Side-chain recognition in a minibinder for an Aeromonas outer membrane beta-barrel protein

The target, an outer membrane beta-barrel protein from Aeromonas, had this sequence: MNKVLYSILTSALLVTTCASAEPYIGSGFQHLHSQLDGKNTYGFFIQGGYDLGLMDISVNTGKTTGSGHSYVDMQGDIHSTQTDISFMDMGIGHRFDIAGLSVMPRIGVAKLDQHGQKNSAIEYGLTLGYPITKNLEISASYNYMDASPVQGKNVDADGFDIGVNYHF

The starting design, a 76-residue minibinder, had this sequence: EPFRFGPGHPSNPEDITIGLHIGLVMLALAKAWFDDDDDDDDDDDEGDRRIKEMFRILARLFAAAMAATARRLAAQ

Computed backbone of the complex, before any changes:
Amino acid sequence: MNKVLYSILTSALLVTTCASAEPYIGSGFQHLHSQLDGKNTYGFFIQGGYDLGLMDISVNTGKTTGSGHSYVDMQGDIHSTQTDISFMDMGIGHRFDIAGLSVMPRIGVAKLDQHGQKNSAIEYGLTLGYPITKNLEISASYNYMDASPVQGKNVDADGFDIGVNYHF
Amino acid sequence: EPFRFGPGHPSNPEDITIGLHIGLVMLALAKAWFDDDDDDDDDDDEGDRRIKEMFRILARLFAAAMAATARRLAAQ
Repeated sequence: MNKVLYSILTSALLVTTCASAEPYIGSGFQHLHSQLDGKNTYGFFIQGGYDLGLMDISVNTGKTTGSGHSYVDMQGDIHSTQTDISFMDMGIGHRFDIAGLSVMPRIGVAKLDQHGQKNSAIEYGLTLGYPITKNLEISASYNYMDASPVQGKNVDADGFDIGVNYHF
Repeated sequence: EPFRFGPGHPSNPEDITIGLHIGLVMLALAKAWFDDDDDDDDDDDEGDRRIKEMFRILARLFAAAMAATARRLAAQ
């Protein structure tokens, strides 16, 4: 009983403190470099978020894939590598307006899936935005996902994205 | 003329409704993605726990932004 009441009160308080927000959706091209296997991957991302003015909160998700290639190890075994990265993040940013260009450092959390290896990460990013029209924005970002090592292996990822956002 | 995004941008109710539904779907997917490993036998750890707590705070802020947008729609 108390947990239900606390959840209702907490949600009502959060709703009251956020005065207004503008929803947006975007998508585009994603590049990610994996430290796990040293390969570059390419693909797409989708984002959804709310523009609060000087602050932004958003969710991004995407999937990238890289070219596989075969190699022969010292035992004579043939290996084929294929690199897929799925990710989802959520983060906040602070928007600076510099000569009509939006510059937004962003921090958040991400979860990566690299060939079944799932890892949580702190994410740091920088997003540039350029308004095309009153509803459309071109964006470009660099993101770094600082993940805890798995079995001593570095599973960090970093990369660029470029996309278009529609602001409702 | 410079364009600015953010609160107060004029929108029609159908566009705002679409944005709210997309936001809800994105939030639900994020919760599923971040929660699906909680029940595994995983011996991780202080870092992962802090990241999950950060996610929960961010998810509440996201939900608050959705609620503010819904309030703007209801006022139209």

The site lay mainly on the barrel's strands. The binder's two helices covered a largely nonpolar surface that included the target's Tyr50, Val59, Met88, Met90 and Val109, while its N-terminal loop reached the target's Glu22 and Lys134. All structures and binding effects described here were inferred by computation, not observed in experiments.

The first candidate carried L29A, in the binder's first helix, where Leu29 had packed on the target's Met88. Binding after L29A was predicted to be stronger, and the substitution was kept. Ala29 only grazed Met88, and the contacts did not explain the gain.

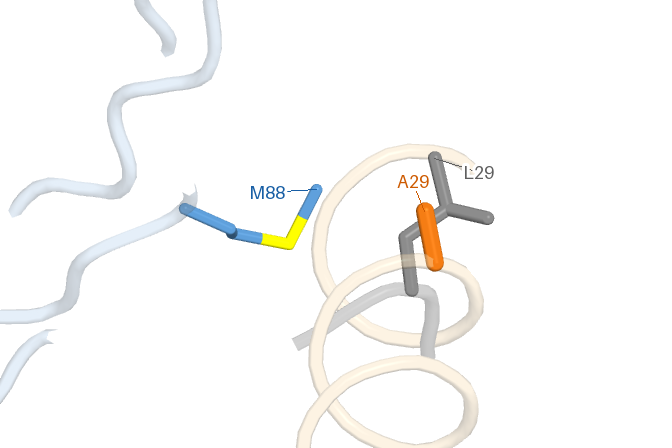
L29A beside the target's Met88, with the old side chain gray, the new one orange and target residues blue. The close-ups each come from a single predicted structure, whose polar contacts are dashed; the text counts only contacts that most of the models share.

The next candidate combined I51V and R72Q in the second helix. Ile51 had rested on the target's Val109, Ser120, Ala121 and Ile122, while Arg72 had brushed its residues 21 to 23. Our model estimated that the pair boosted binding, and both were carried forward. Val51 kept the same partners, and Gln72 settled against the target's Ser20. The shorter side chains may have allowed closer seating, since the binder's Met54 and Leu58 now reached the target's Gly108.

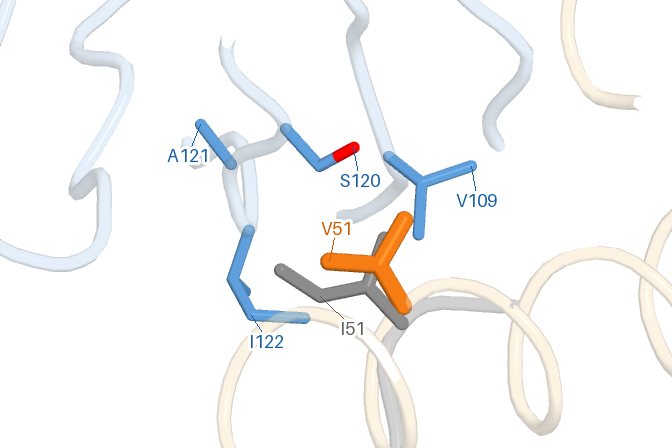
I51V with the target's Val109, Ser120, Ala121 and Ile122.

P7Q was then paired with A29L. The binder's Pro7 had lain against the target's Ser20 and Leu52, and Ala29 had grazed Met88. For binding to the target, the pair was predicted to be neutral, and it was not retained. Gln7 hardly touched Ser20, and the restored leucine hardly touched Met88, suggesting that bulk at position 29 added little packing.

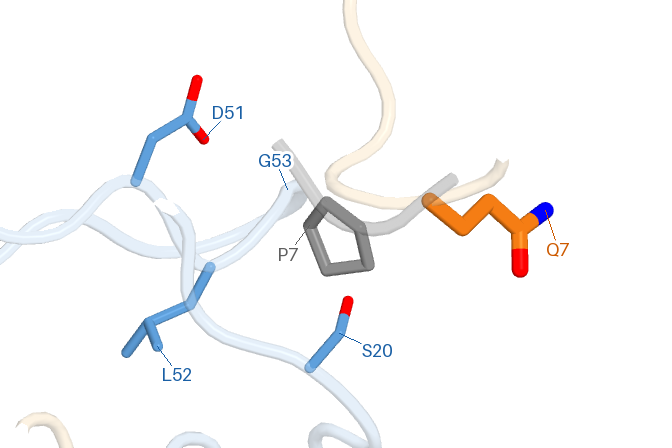
P7Q near the target's Ser20, Asp51, Leu52 and Gly53.

D38E and E53D followed. The binder's Asp38, in the loop between the helices, had no steady partner, whereas Glu53 hydrogen-bonded to the target's Tyr6. Versus the best design so far, this variant was expected to bind about equally well, and it was set aside. Neither new residue held a contact, so the bond to Tyr6 appeared dispensable.

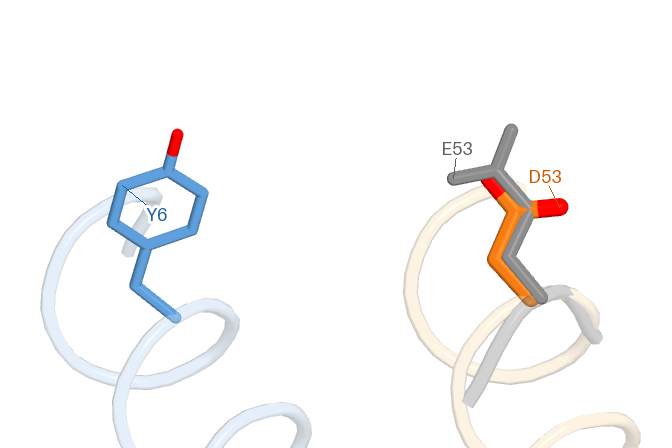
E53D beside the target's Tyr6.

R4E reversed the charge of a binder loop residue that lightly touched the target's Asp97. For this variant the computed affinity held steady, and arginine stayed. Glu4 found no lasting partner, and so marginal a contact had probably contributed little.

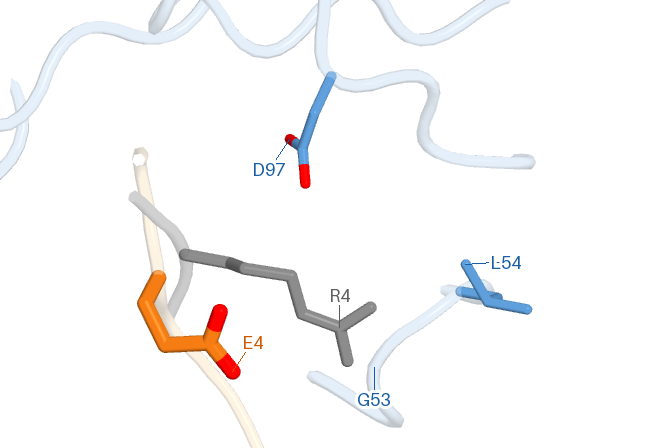
R4E near the target's Gly53, Leu54 and Asp97.

Another candidate joined H9K with M54K. The binder's His9 had hydrogen-bonded to the target's Glu22 and the backbone of Lys134, and Met54 had packed on its Leu5, Gly108, Val109 and Ile122. Predicted binding was far worse than that of the best design so far, and the pair was dropped. No reliable bound arrangement emerged. Losing the histidine's bonds or placing a charge on a nonpolar patch could each have been responsible.

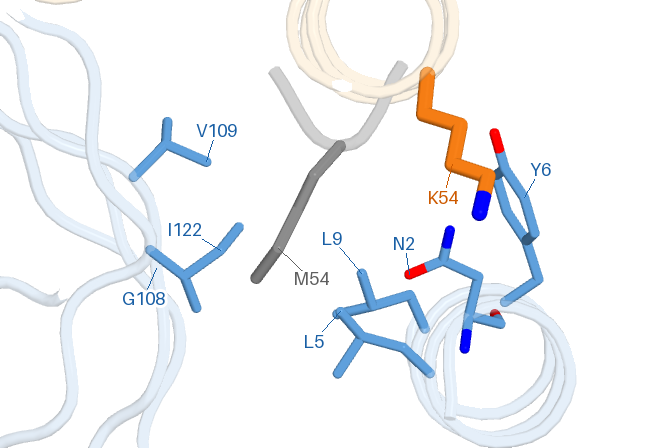
M54K, laid onto the earlier design's pose, with the target's Leu5, Gly108, Val109 and Ile122.

F3G, L20A and F55E came together. The binder's Phe3 had packed on the target's Pro131, Leu20 had skimmed Pro23 and Tyr50, and Phe55 had covered Met90 and Val109. Binding after these substitutions was modelled as much weaker, and none was kept. Gly3 and Ala20 made only glancing contacts, while Glu55 retained Val109 but lost Met90. A carboxylate on this greasy surface was a plausible cause, though it was not tested alone.

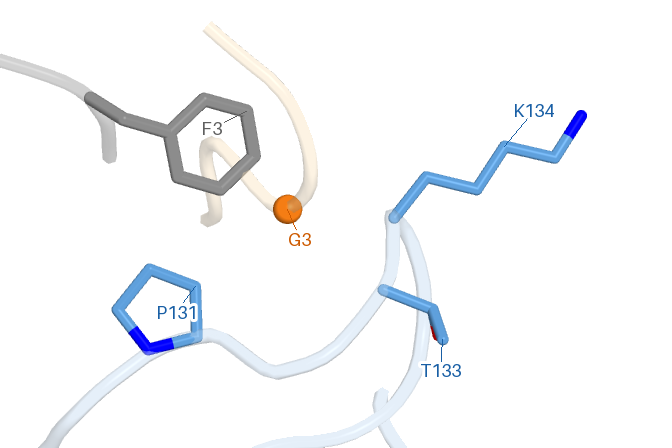
F3G near the target's Pro131, Thr133 and Lys134, with the old binder laid onto the new pose.

The next set was R4F, E53F and F62L. The binder's Arg4 had brushed the target's Asp97, Glu53 had bonded to Tyr6, and Phe62 had spread across Gly49, Tyr50, Ile57, Ser58, Val59 and Met90. Our model estimated that the set greatly diminished binding, and it was discarded. Phe4 lay on Asp97, Phe53 had no steady partner, and Leu62 reached only Tyr50 and Met90. Since positions 4 and 53 had tolerated other changes, suspicion fell on the loss of the broad ring at 62.

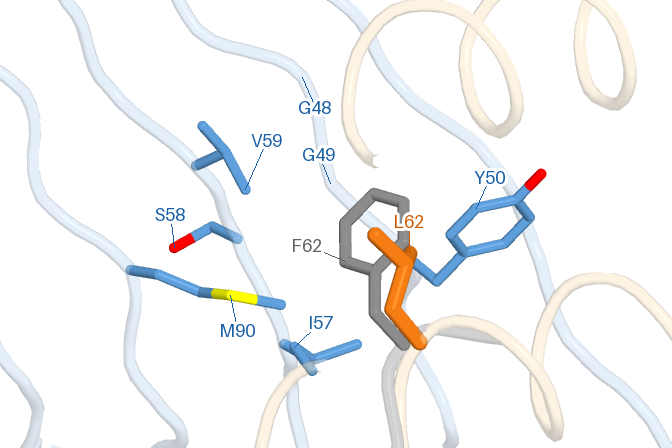
F62L over the target's Gly49, Tyr50, Ile57, Ser58, Val59 and Met90.

F3I and F62I replaced the binder's ring on the target's Pro131 and its ring on the patch around Tyr50. For binding to the target, the pair was predicted to be highly detrimental, and both phenylalanines stayed. Ile3 packed on Pro131, Thr133 and Lys134, but Ile62 held only the target's Ile57 and Met90. Again, a branched aliphatic side chain seemed unable to cover what the flat ring had.

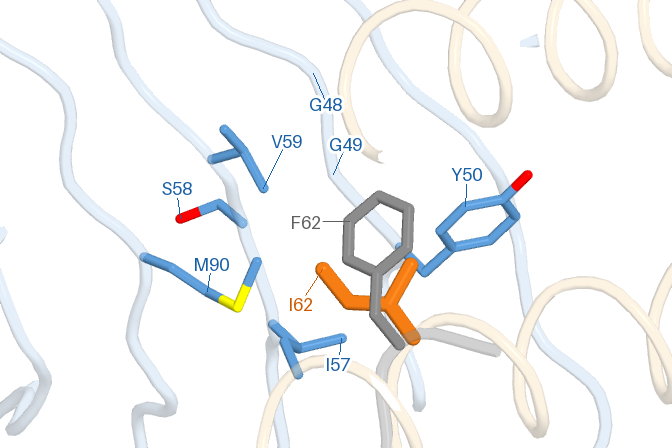
F62I over the target's Gly49, Tyr50, Ile57, Ser58, Val59 and Met90.

F3H, P10A and E53W altered the binder's Phe3, which lay on the target's Pro131, Pro10, which had no steady partner, and Glu53, which bonded to Tyr6. Versus the best design so far, the variant was computed to be a comparable binder, and it was not adopted. His3 shifted to the target's Lys134, while Ala10 and Trp53 held no contacts. These peripheral positions appeared permissive.

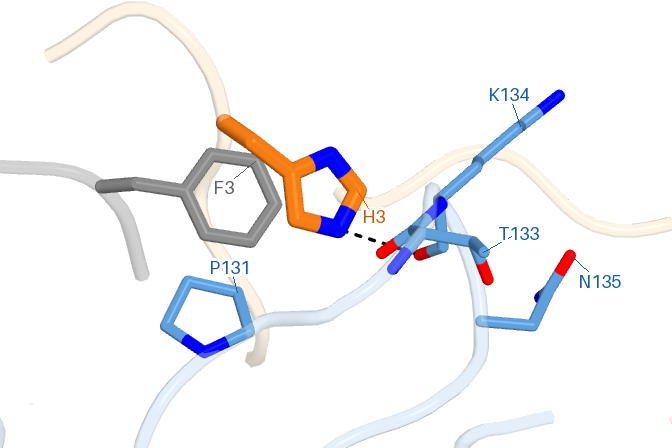
F3H near the target's Pro131, Thr133, Lys134 and Asn135, with the old binder laid onto the new pose.

M26F, M66Q and A68E were tried next. In the first helix, Met26 had packed on the target's Gln47, Gly48 and Val59, and in the second, Met66 had touched Tyr50 and Ala68 had touched Ser20. For this variant the predicted affinity improved, and all three were carried forward. Phe26 kept the methionine's partners and added the target's Ile25 and Ile46, Gln66 stayed on Tyr50, and Glu68 grazed Cys18 and Ala19. Glycine leaves room on a sheet for a ring to lie flat, which may have helped, although M26F was not isolated.

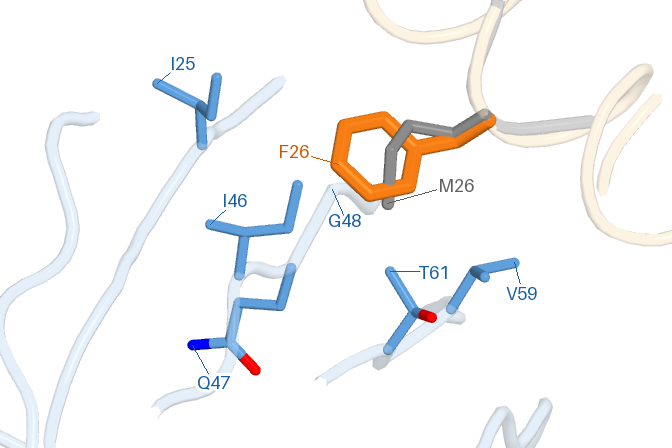
M26F with the target's Ile25, Ile46, Gln47, Gly48, Val59 and Thr61.

F34Y then came with I57Q and R60I. The binder's Phe34 had packed on the target's Met88, Asp89 and Val109 through Lys111, its Ile57 had skimmed Tyr6, and Arg60 had no steady partner. Modelled binding was worse than that of the best design so far, and the set was dropped. Tyr34 hydrogen-bonded to the target's backbone but packed only on Lys111, and the binder's Trp33 lost its own backbone bond there. Gln57 and Ile60 held no contacts. The new polar bonds perhaps failed to repay the lost packing.

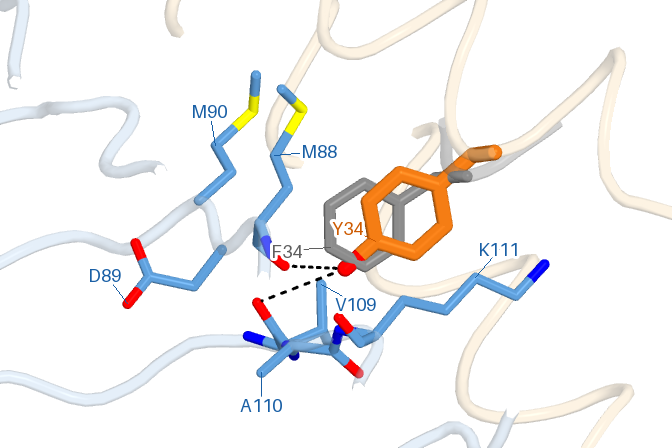
F34Y with the target's Met88, Asp89, Met90, Val109, Ala110 and Lys111.

D37N, D48P and L58Q followed. The binder's Asp37 had formed a salt bridge with the target's Lys111, Asp48 had brushed Ser120 and Ser148, and Leu58 had nestled among Met90, Gly91, Ile92, Gly108 and Val109. Binding after these substitutions was predicted to be far weaker, and none was retained. The complex could not be placed with confidence. A lost charge pair, a proline in a helix and an amide on nonpolar surface were all possible causes.

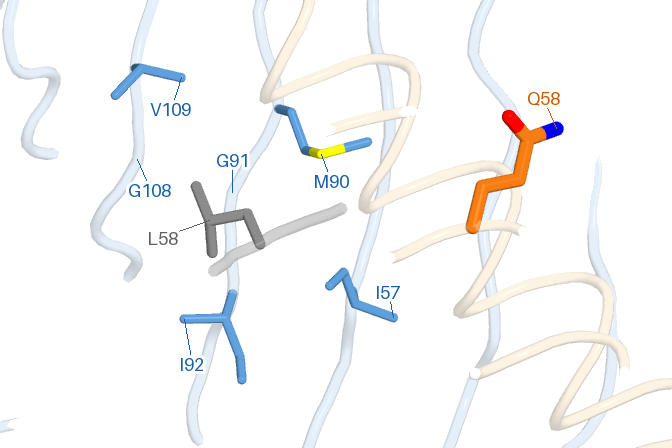
L58Q, laid onto the earlier design's pose, with the target's Met90, Gly91, Ile92, Gly108 and Val109.

T69V stood alone. The binder's Thr69 had hydrogen-bonded to the backbone of the target's Ala21 while packing on Pro23 and Tyr50. Our model estimated that T69V sharply diminished binding, so threonine stayed. No dependable pose was found. Valine has nearly the same shape but a methyl in place of the hydroxyl, which pointed to the hydrogen bond as an anchor.

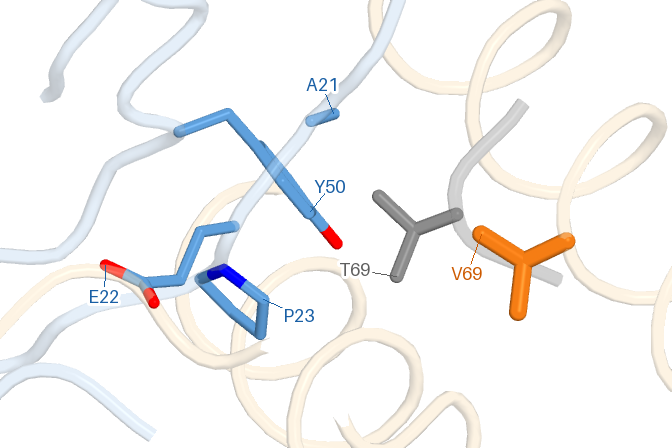
T69V, laid onto the earlier design's pose, with the target's Ala21, Glu22, Pro23 and Tyr50.

Another candidate carried I16L, M54I and I57E. The binder's Ile16 had rested on the target's Phe168, Met54 on Ile107, Gly108 and Val109, and the binder's Ile57 had grazed Tyr6. For binding to the target, the set was computed to be roughly neutral, and it was not adopted. Leu16 moved to the target's Pro23, Ile54 packed on Leu5 and Val109, and Glu57 lay against Tyr6. Position 54 seemed able to accept a different nonpolar side chain.

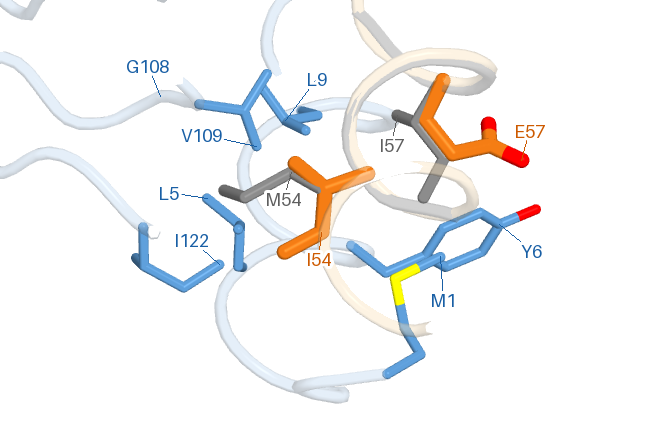
M54I and I57E near the target's Leu5, Tyr6, Leu9, Gly108, Val109 and Ile122.

I18R was combined with T69V. The binder's Ile18 had packed on the target's Phe168, and Thr69 had bonded to the Ala21 backbone. Versus the best design so far, the variant was predicted to be by far the weaker binder, and it was discarded. Again there was no trustworthy pose. Because T69V alone had done the same, little could be inferred about Arg18.

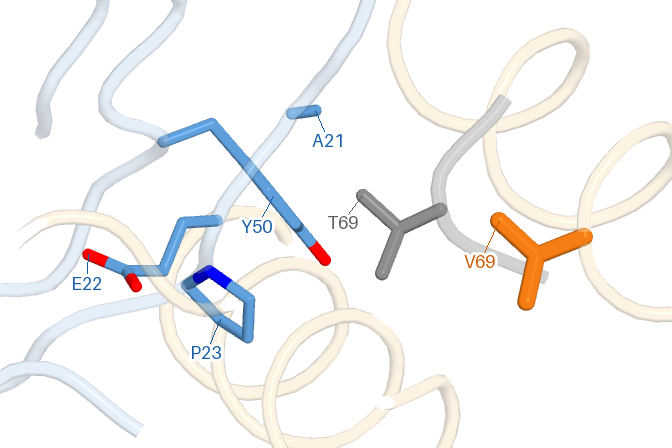
T69V, laid onto the earlier design's pose, beside the target's Ala21, Glu22, Pro23 and Tyr50.

The best design overall carried M26F, L29A, I51V, M66Q, A68E and R72Q, and was predicted, with a confidently modelled interface, to bind far better than the starting design. Its sequence was: EPFRFGPGHPSNPEDITIGLHIGLVFLAAAKAWFDDDDDDDDDDDEGDRRVKEMFRILARLFAAAQAETARQLAAQ

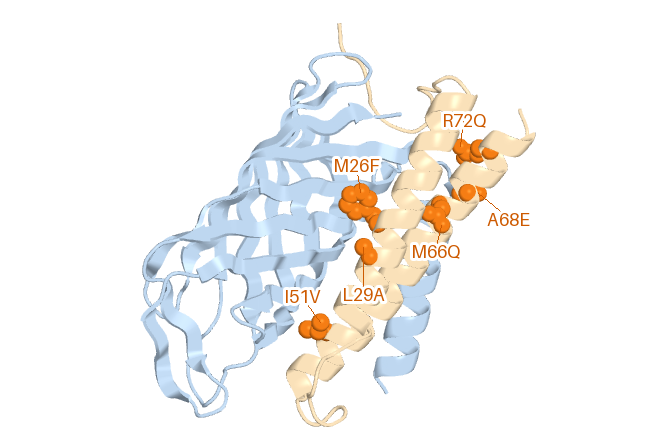
The final complex, with the target pale blue, the binder pale orange and side chains that differ from the start as orange spheres.

The predictions favored a binder that covered the target's strands with nonpolar side chains: phenylalanine at binder positions 26, 34, 55 and 62, tryptophan at 33, and aliphatic residues at 51, 54 and 58. Around this core they favored polar anchors, most clearly the Thr69 hydroxyl on the target's Ala21 backbone. The binder's His9 on Glu22 and Asp37 on Lys111 may also have mattered, and Gln72 ended up hydrogen-bonded to the target's Ala19 and Ser20. Binder position 29 needed no bulk, and positions 4, 10, 38 and 53 tolerated change. The predictions argued against valine at 69 and, on evidence from combined substitutions only, against leucine or isoleucine at 62, tyrosine at 34, and charged or polar side chains at 54, 55 and 58.